Antibody Fv variants against bacterial phosphoribosylaminoimidazole synthetase

The binder covers a patch of bacterial phosphoribosylaminoimidazole synthetase made of helical segments and neighbouring loops, where acidic and basic side chains lie among hydrophobic ones. All structures and binding outcomes described here are computed predictions, not measurements.

Target sequence: MGNSDETKYSLKVDESYIVYGQHLYRGVLSYLILGNDENLPSWYPAELFEVTDSLLPLEWYYQFYGYENSISAVWGYKELVTIESHHDDLLEREDKAIRIFLKRKKEIDEFSE

Starting Fv: VH: QVQLQESGPGLVKPSETLSLTCTVSGFSVSNYLLHWVRQAPGKGLEWLGVILPRGNTDYNTPFTSRLTISVDTSKNQFSLKLSSVTAADTAVYYCARSDLLALAHWGQGTLVTVSS VL: EIVLTQSPDFQSVTPKEKVTITCRASQSVDDFLHWYQQKPDQSPKLLIKHAMELESGIPSRFSGSGSGTDFTLTINSLEAEDAATYYCQQTFTGIYTFGQGTKLEIK

Here is the predicted structure of the unmutated complex.
């Protein structure tokens, strides 16, 4: 989905990364990316990347929450968007959330080939 | 430099409780899925259970009544207690950490013998 | 409970040969299947995660394939140091299980 040239975010410069979701947080677009040697995906500012493939995965979901909310919009795989607790459960390394992420990651990785 | 090391008595009498501690470094026990696995002499690997960061545990079915896995965050350790042991519980016991569900980090193992 | 059955239980192999070990699950585990190597008197070592992903630091002669119920670990051009016991493990449910193991020895 894009390349990173910023090394202070545990990402490698000039490597490509697949985007698993995106959100608007306080007006700033961020990408959900699994960095090198990380065991959880994290949100990275979109400005760190150059988009190399503009095609979104076919089965992404979208939700708009309104500009009065800190997160005003989310795009991504089904559970990232439709299950409020999913992101927090993933951060807390709940094994069920990890399985959901890994299954969706595989689908997105295969689509992005 | 993720490291795990098992410690505890190498000999336990039948009917008593087997108690082991895993001391970790390079990460916090409160942030990862932490497992115990054992291997009887000459036999295969047997998964015993896991503790999750929120404190939930899942135990392999044969052990649900005898096994307790717990965490001590102040010492950066997690532990195993297996009650009412018999000779069948003689094994090498490993602690391990999973990364995205795969057991990427293992302790060196400690032999526990159940004998009178 | 998900039962993993490995084949063969034991194989005597010649260096440089291609070796194939299989793991069959009693029900689908999608790609939540991992392979470990254990040398005598050592801890298990992760080789392949999520059916096909080579763990960092593992030689490229190791590869994994399969999904669902049938999985294969392949060693392309066996080295003497690959003599070990190999285990598959599923993490599809909250109760993780190992296969019974496959022991490889050098002829």
């Amino acid at each position: 989905m894009g390349n990173s040239d910023e090394t202070k975010y545990s990402l490698k410069v000039d490597e490509s990364y697949i985007v698993y979701g995106q959100h608007l947080y306080r007006g700033v677009l961020s990408y959900l990316i699994l960095g090198n040697d990380e065991n959880l995906p994290s949100w990275y500012p979109a400005e760190l990347f150059e988009v190399t493939d503009s095609l979104l995965p076919l089965e992404w979901y979208y939700q708009f929450y309104g500009y009065e909310n800190s997160i005003s919009a989310v795009w991504g795989y089904k559970e990232l968007v439709t299950i409020e607790s999913h992101h927090d459960d993933l951060l807390e390394r709940e094994d069920k959330a990890i399985r959901i992420f890994l299954k969706r990651k595989k689908e997105i990785d295969e689509f992005s080939e | 430099q993720v490291q795990l090391q098992e410690s505890g008595p190498g000999l336990v009498k039948p009917s008593e409780t087997l108690s082991l501690t895993c001391t970790v470094s390079g990460f916090s026990v409160s942030n990862y899925l932490l497992h115990w696995v054992r291997q009887a002499p000459g036999k295969g690997l047997e998964w015993l259970g896991v503790i999750l960061p929120r404190g939930n545990t899942d135990y392999n079915t044969p052990f649900t009544s005898r096994l307790t896995i717990s965490v001590d965050t102040s010492k950066n350790q997690f532990s195993l207690k297996l009650s009412s042991v018999t000779a069948a519980d003689t094994a090498v016991y490993y602690c391990a950490r999973s990364d995205l569900l795969a057991l990427a980090h293992w302790g060196q193992g400690t032999l526990v013998t159940v004998s009178s | 409970e998900i039962v993993l059955t490995q084949s063969p239980d034991f194989q005597s192999v010649t260096p440089k040969e291609k070796v194939t070990i299989t793991c069959r699950a009693s029900q689908s585990v999608d790609d939540f299947l991992h392979w470990y190597q254990q040398k005598p008197d050592q801890s298990p070592k992760l080789l392949i995660k999520h059916a096909m992903e080579l763990e960092s630091g593992i030689p490229s002669r190791f590869s994994g394939s399969g999904s669902g119920t049938d999985f294969t670990l392949t060693i392309n051009s066996l080295e003497a140091e690959d003599a070990a016991t190999y285990y598959c493990q599923q993490t599809f449910t909250g109760i993780y299980t190992f296969g019974q193991g496959t022991k490889l020895e050098i002829k």

Binder residues carry the label VH or VL, and residues without either label belong to the target. Numbering runs sequentially along each chain and follows no antibody scheme. Each variant is built on and compared with the working design, meaning the best design up to that point.

1. If we introduce VH L100->S, the prediction is looser binding. This CDR-H3 leucine rests against target N39 and L102. The variant cannot be placed reliably, so its contacts are unknown, but a small polar serine probably offers too little hydrophobic surface to cover L102. The leucine stays.

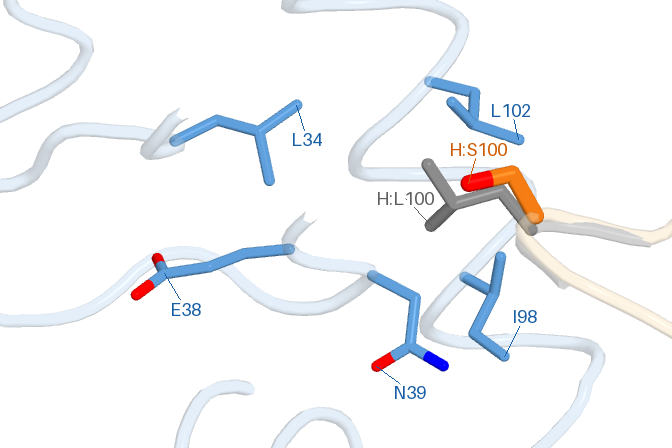
VH L100->S laid onto the earlier pose, with the old side chain gray, the new one orange and target residues, including L34, N39 and L102, blue. Throughout, dashed lines are the polar contacts of just the one model drawn; some don't hold up in repeat predictions, and the text doesn't count them.

2. In complex with the target, VH R54->N is predicted to reduce affinity. The CDR-H2 arginine forms salt bridges with D89 and E94 and lies against E92 and E94. No dependable pose emerges for the variant, but a shorter, neutral asparagine is presumably a poor partner for this acidic cluster. The arginine is retained.

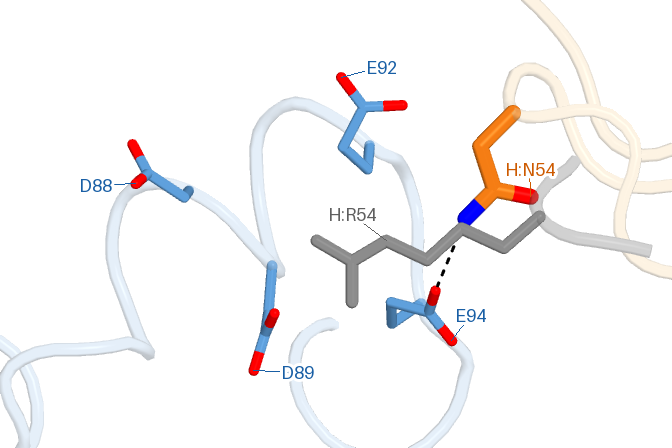
VH R54->N beside target D88, D89, E92 and E94.

3. With VL D31->S and VL T93->N, modelled binding underperforms the working design. Beforehand, VL D31 in CDR-L1 makes a salt bridge with K106, and VL T93 in CDR-L3 makes a backbone hydrogen bond to R99. The new complex is too uncertain to show what becomes of these contacts, and neither substitution can be blamed alone. The pair is set aside.

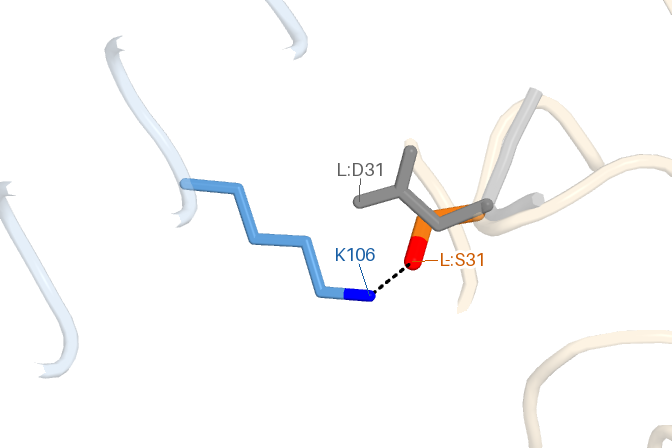
VL D31->S next to target K106.

4. If we introduce VH L33->Y, we can expect tighter binding. The CDR-H1 leucine touches only R93, whereas tyrosine lies against R93, D95 and I98, hydrogen-bonds to the backbone of R93 and D95, and also bonds to the D95 side chain. A ring with a polar group seems to suit this partly polar site. Elsewhere, VH L100 gains F101, and VL E53 pairs with K105 while approaching the like-charged D109. VH L52 loses E94, and VH R54 loses D89 and E92. This variant becomes the working design.

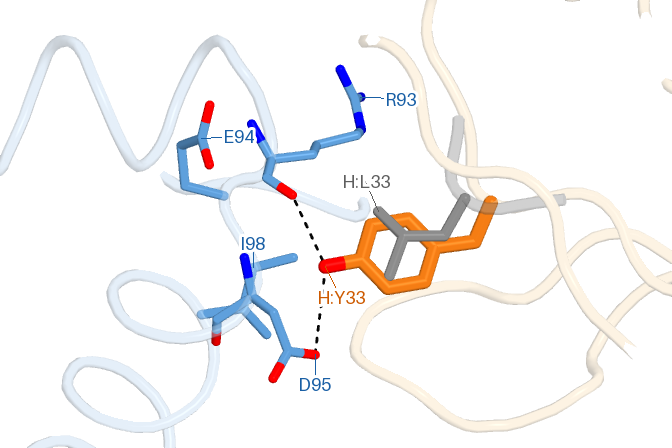
VH L33->Y among target R93, E94, D95 and I98.

5. Combining VH Y32->R with VL D31->K is predicted to reduce affinity sharply. VH Y32 in CDR-H1 rests on R93, and VL D31 on K106. Each substitution puts a positive charge beside a basic target residue, so repulsion is a reasonable inference, although there is no trustworthy pose to confirm it. Neither is kept.

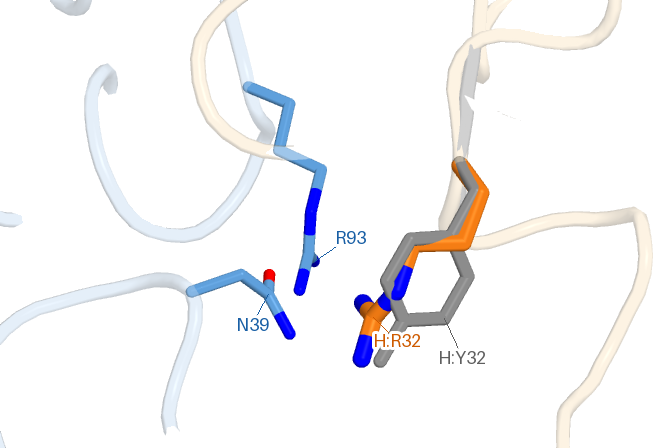
VH Y32->R laid onto the earlier pose near target N39 and R93.

6. With VL M52->N and VL G94->K, computed binding far outperforms the working design. In CDR-L2, methionine only grazes K106, while the asparagine amide forms a hydrogen bond with it. In CDR-L3, glycine brushes R99, and the lysine replacing it finds no lasting partner. The VH Y33 bond to the D95 side chain and the VL T93 backbone bond to R99 disappear. The new bond may help, as may positive charge near an acidic region, but the contacts do not fully explain so large a gain. Both substitutions are carried forward.

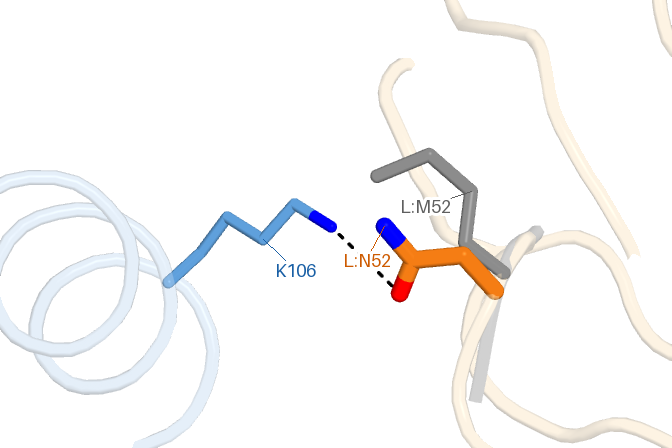
VL M52->N next to target K106.

7. If we introduce VH Y33->N and VL D30->G, the prediction is much looser binding. Asparagine keeps the R93 contacts and bonds to the D95 side chain, but loses I98 and the D95 backbone. Glycine removes a CDR-L1 salt bridge with K103. The interface also shifts: VH P53 meets E92 and VH R54 regains D89 and E92, while the links from VH L100 to F101, VL N52 to K106 and VL E53 to K105 vanish. Losing the ring, the charge or both could be responsible, and the working design stands.

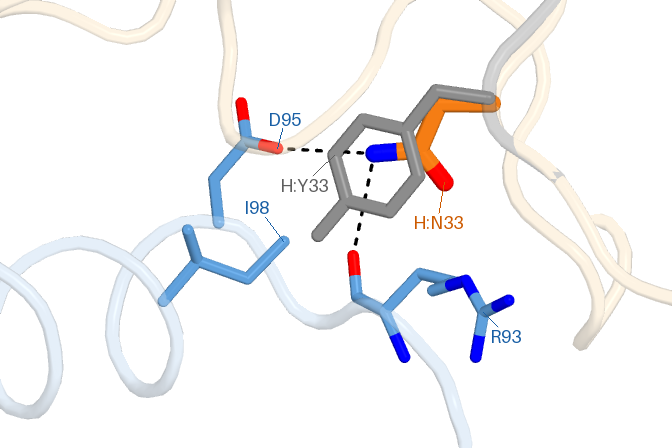
VH Y33->N near target R93, D95 and I98, with the old binder laid onto the new pose.

8. For the modelled complex, VL T91->W is a strongly affinity-reducing change. This CDR-L3 threonine makes a backbone hydrogen bond to R99. Tryptophan could in principle make the same bond, so its bulk is the likelier problem, perhaps crowding the loop away from the helix. The variant has no well-defined placement, and threonine stays.

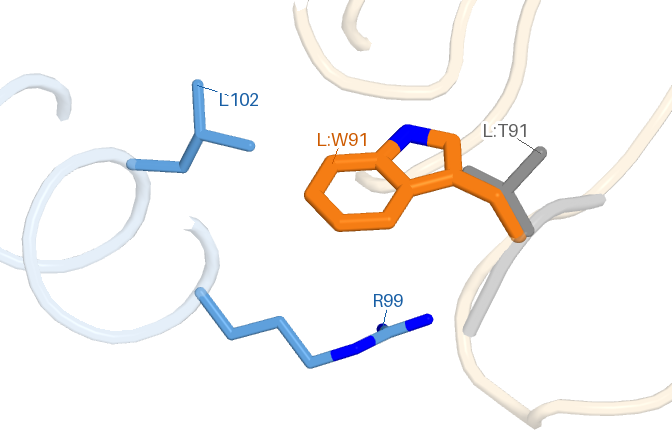
VL T91->W laid onto the earlier pose beside target R99 and L102.

9. With VH Y33->H and VL D31->S, predicted binding outperforms the working design. Histidine preserves the hydrogen bond to the R93 backbone and lies against D95, giving up tyrosine's bond to the D95 backbone and its packing with R93 and I98. Serine rests on K106 just as aspartate does in the working design. A compact polar ring may fit the site more easily, but the contacts offer no clear explanation and the credit cannot be divided. Both substitutions enter the working design.

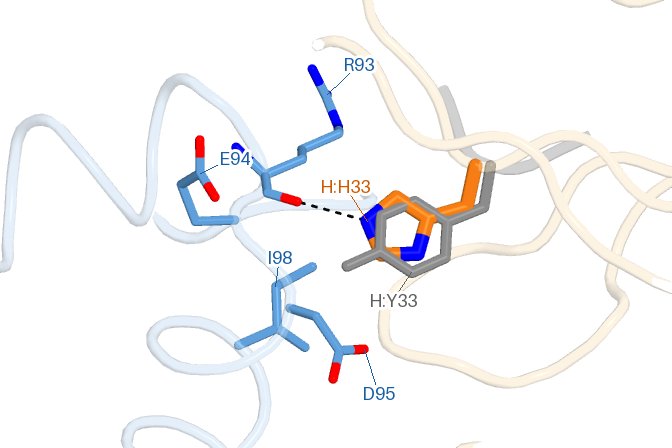
VH Y33->H among target R93, E94, D95 and I98.

10. If we introduce VH D99->L and VL T93->G, we can expect far looser binding. Leucine in CDR-H3 touches N39 as aspartate does, and glycine makes a backbone hydrogen bond to R99, which threonine now hardly reaches. These contacts do not account for the loss. Altered loop shape or flexibility is a possible cause, and both substitutions are dropped.

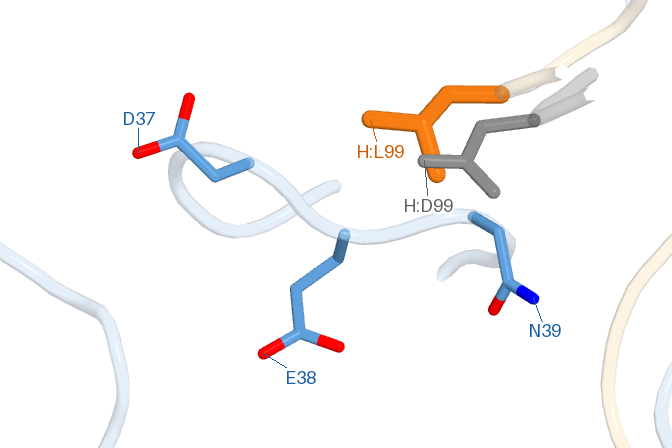
VH D99->L beside target D37, E38 and N39.

11. Together, VH H33->Y and VL K94->D are computed to lower affinity. Tyrosine recovers its earlier contacts with R93, I98 and the D95 backbone. Aspartate replaces a lysine that skims R99 and brings negative charge close to D95, a plausible penalty, though not one tested alone. VH Y32 also loses its hydrogen bond to R93. New salt bridges join VL K49 to E38 and VL E53 to K106, but VL E53 also nears the acidic E38. The working design is unchanged.

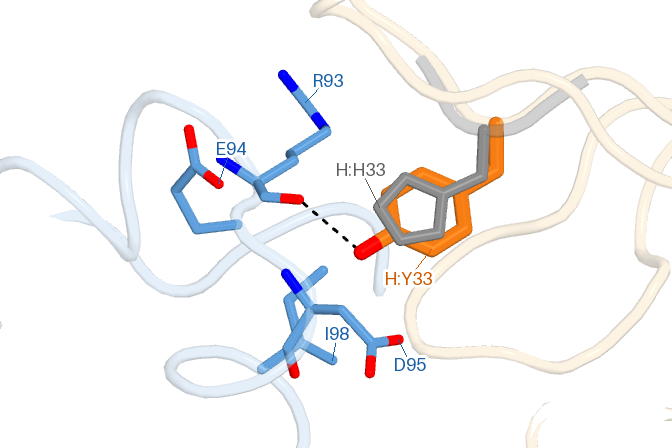
VH H33->Y with target R93, E94, D95 and I98.

12. With VL S31->Q and VL S56->K, modelled binding roughly parallels the working design. Glutamine rests on K106 as serine does. In CDR-L2, lysine exchanges serine's hydrogen bond to D37 for packing and a salt bridge, but comes close to the positive K12. Attraction and repulsion may cancel, and neither substitution is adopted.

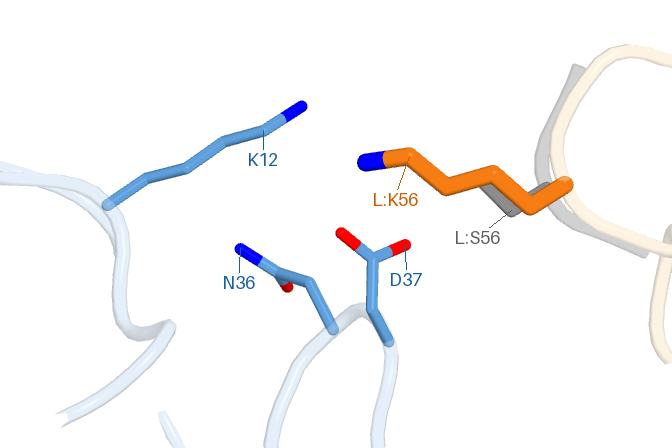
VL S56->K near target K12, N36 and D37.

13. If we introduce VH N31->R and VL Y96->D, the prediction is much weaker binding. VH N31 in CDR-H1 makes a backbone hydrogen bond to R93, and VL Y96 in CDR-L3 lightly contacts R99. Arginine may repel R93, and removing the aromatic ring may unsettle CDR-L3, but without a reliable pose both ideas are conjecture. The pair is discarded.

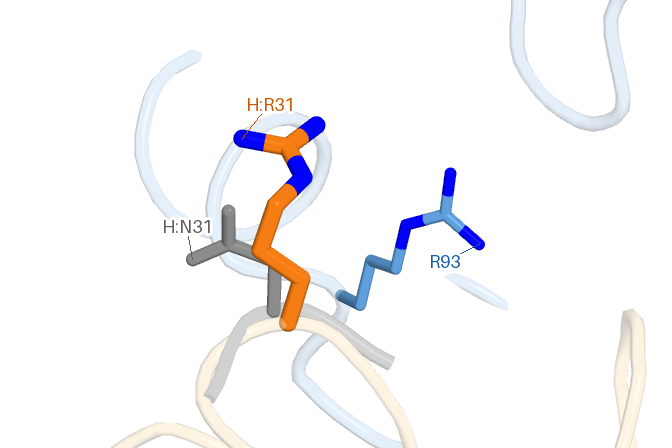
VH N31->R next to target R93.

14. In the modelled complex, VH N31->E with VH R54->S greatly reduces affinity. The original residues supply a backbone bond to R93 and a salt bridge with E94, respectively. The variant's placement is uncertain, but serine cannot form that bridge, and both substitutions make the binder more negative near an acidic stretch, which probably hurts. Neither is carried forward.

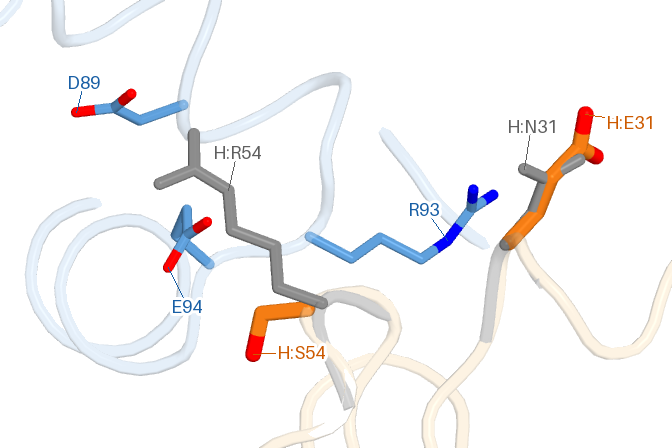
VH R54->S and VH N31->E laid onto the earlier pose near target D89, R93 and E94.

15. With VL E53->V and VL S56->P, predicted binding is about level with the working design. Valine makes no stable contact, shedding both the salt bridge with K105 and the proximity to the like-charged D109. Proline leans on D37 in place of serine's hydrogen bond, and VH L100 picks up I98. These trades appear to balance, so CDR-L2 is left as it is.

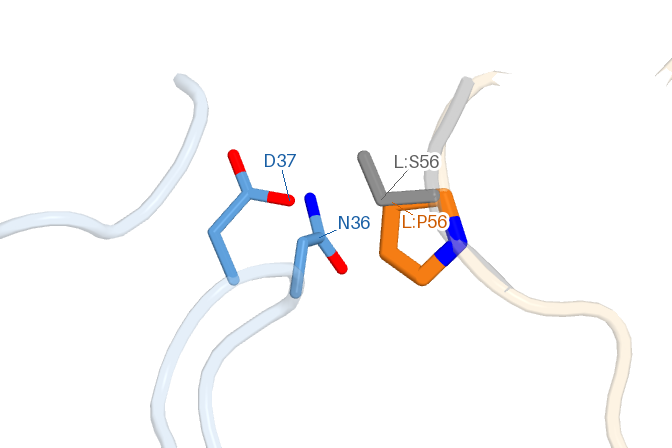
VL S56->P beside target N36 and D37.

16. If we introduce VH R97->S and VH L101->E, we can expect far weaker binding. Within CDR-H3, VH R97 only brushes N39, while VH L101 sits against I98, R99 and L102. No credible pose results. Pressing a carboxylate against I98 and L102 is probably costly even with R99 nearby, though the lost arginine may also support the loop. Both original residues stay.

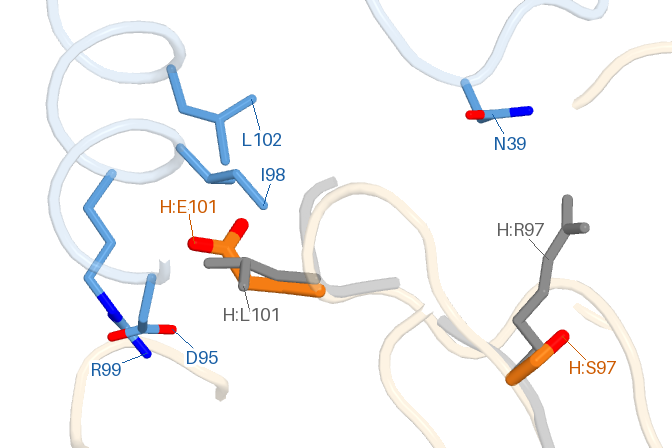
VH L101->E and VH R97->S laid onto the earlier pose near target N39, I98, R99 and L102.

17. Pairing VH N31->W with VH L100->V is predicted to lower affinity steeply. VH N31 provides its backbone bond to R93, and VH L100 now spans L34, N39, F101 and L102. The shorter valine may fail to fill that space, and tryptophan may crowd R93, but the variant's geometry is unresolved and the effects cannot be separated. Neither is kept.

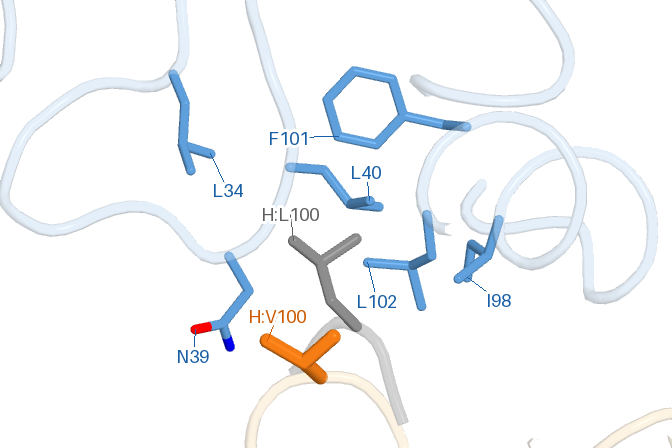
VH L100->V among target L34, N39, F101 and L102.

The best design overall is variant 9, which is predicted to bind far better than the start and has a confidently modelled interface. It differs from the start by VH L33->H, VL D31->S, VL M52->N and VL G94->K.

Final Fv: VH: QVQLQESGPGLVKPSETLSLTCTVSGFSVSNYHLHWVRQAPGKGLEWLGVILPRGNTDYNTPFTSRLTISVDTSKNQFSLKLSSVTAADTAVYYCARSDLLALAHWGQGTLVTVSS VL: EIVLTQSPDFQSVTPKEKVTITCRASQSVDSFLHWYQQKPDQSPKLLIKHANELESGIPSRFSGSGSGTDFTLTINSLEAEDAATYYCQQTFTKIYTFGQGTKLEIK

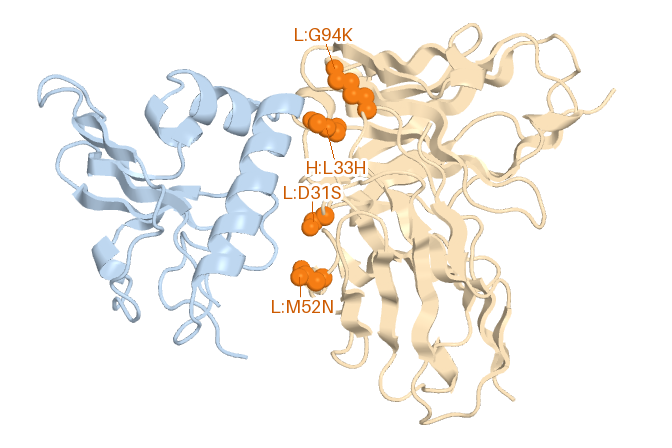
The final complex, with the target pale blue, the binder pale orange and the side chains that differ from the start as orange spheres.

The predictions favor a hydrophobic centre, with leucines at VH 100 and VH 101 covering L34, I98, F101 and L102, and the rings of VL F32 and VL H50 joining them on L102. Along the stretch from R93 to D95, they favor a hydrogen-bonding ring at VH 33, either histidine or tyrosine, with VH N31 and VH Y32 engaging R93 and arginine at VH 54 facing E94. R99 is held by backbone bonds from VL T91 and VL F92. The best combination also has small neutral polar residues at VL 31 and VL 52 beside K106, and lysine at VL 94, although none of these is tested alone.

VL 53 and VL 56 appear tolerant of change. The predictions argue most directly against serine at VH 100, loss of the VH 54 arginine and a bulky residue at VL 91. Paired substitutions also suggest avoiding acidic residues at VH 101 or VL 94, large or charged residues at VH 31, and added positive charge facing R93 or K106.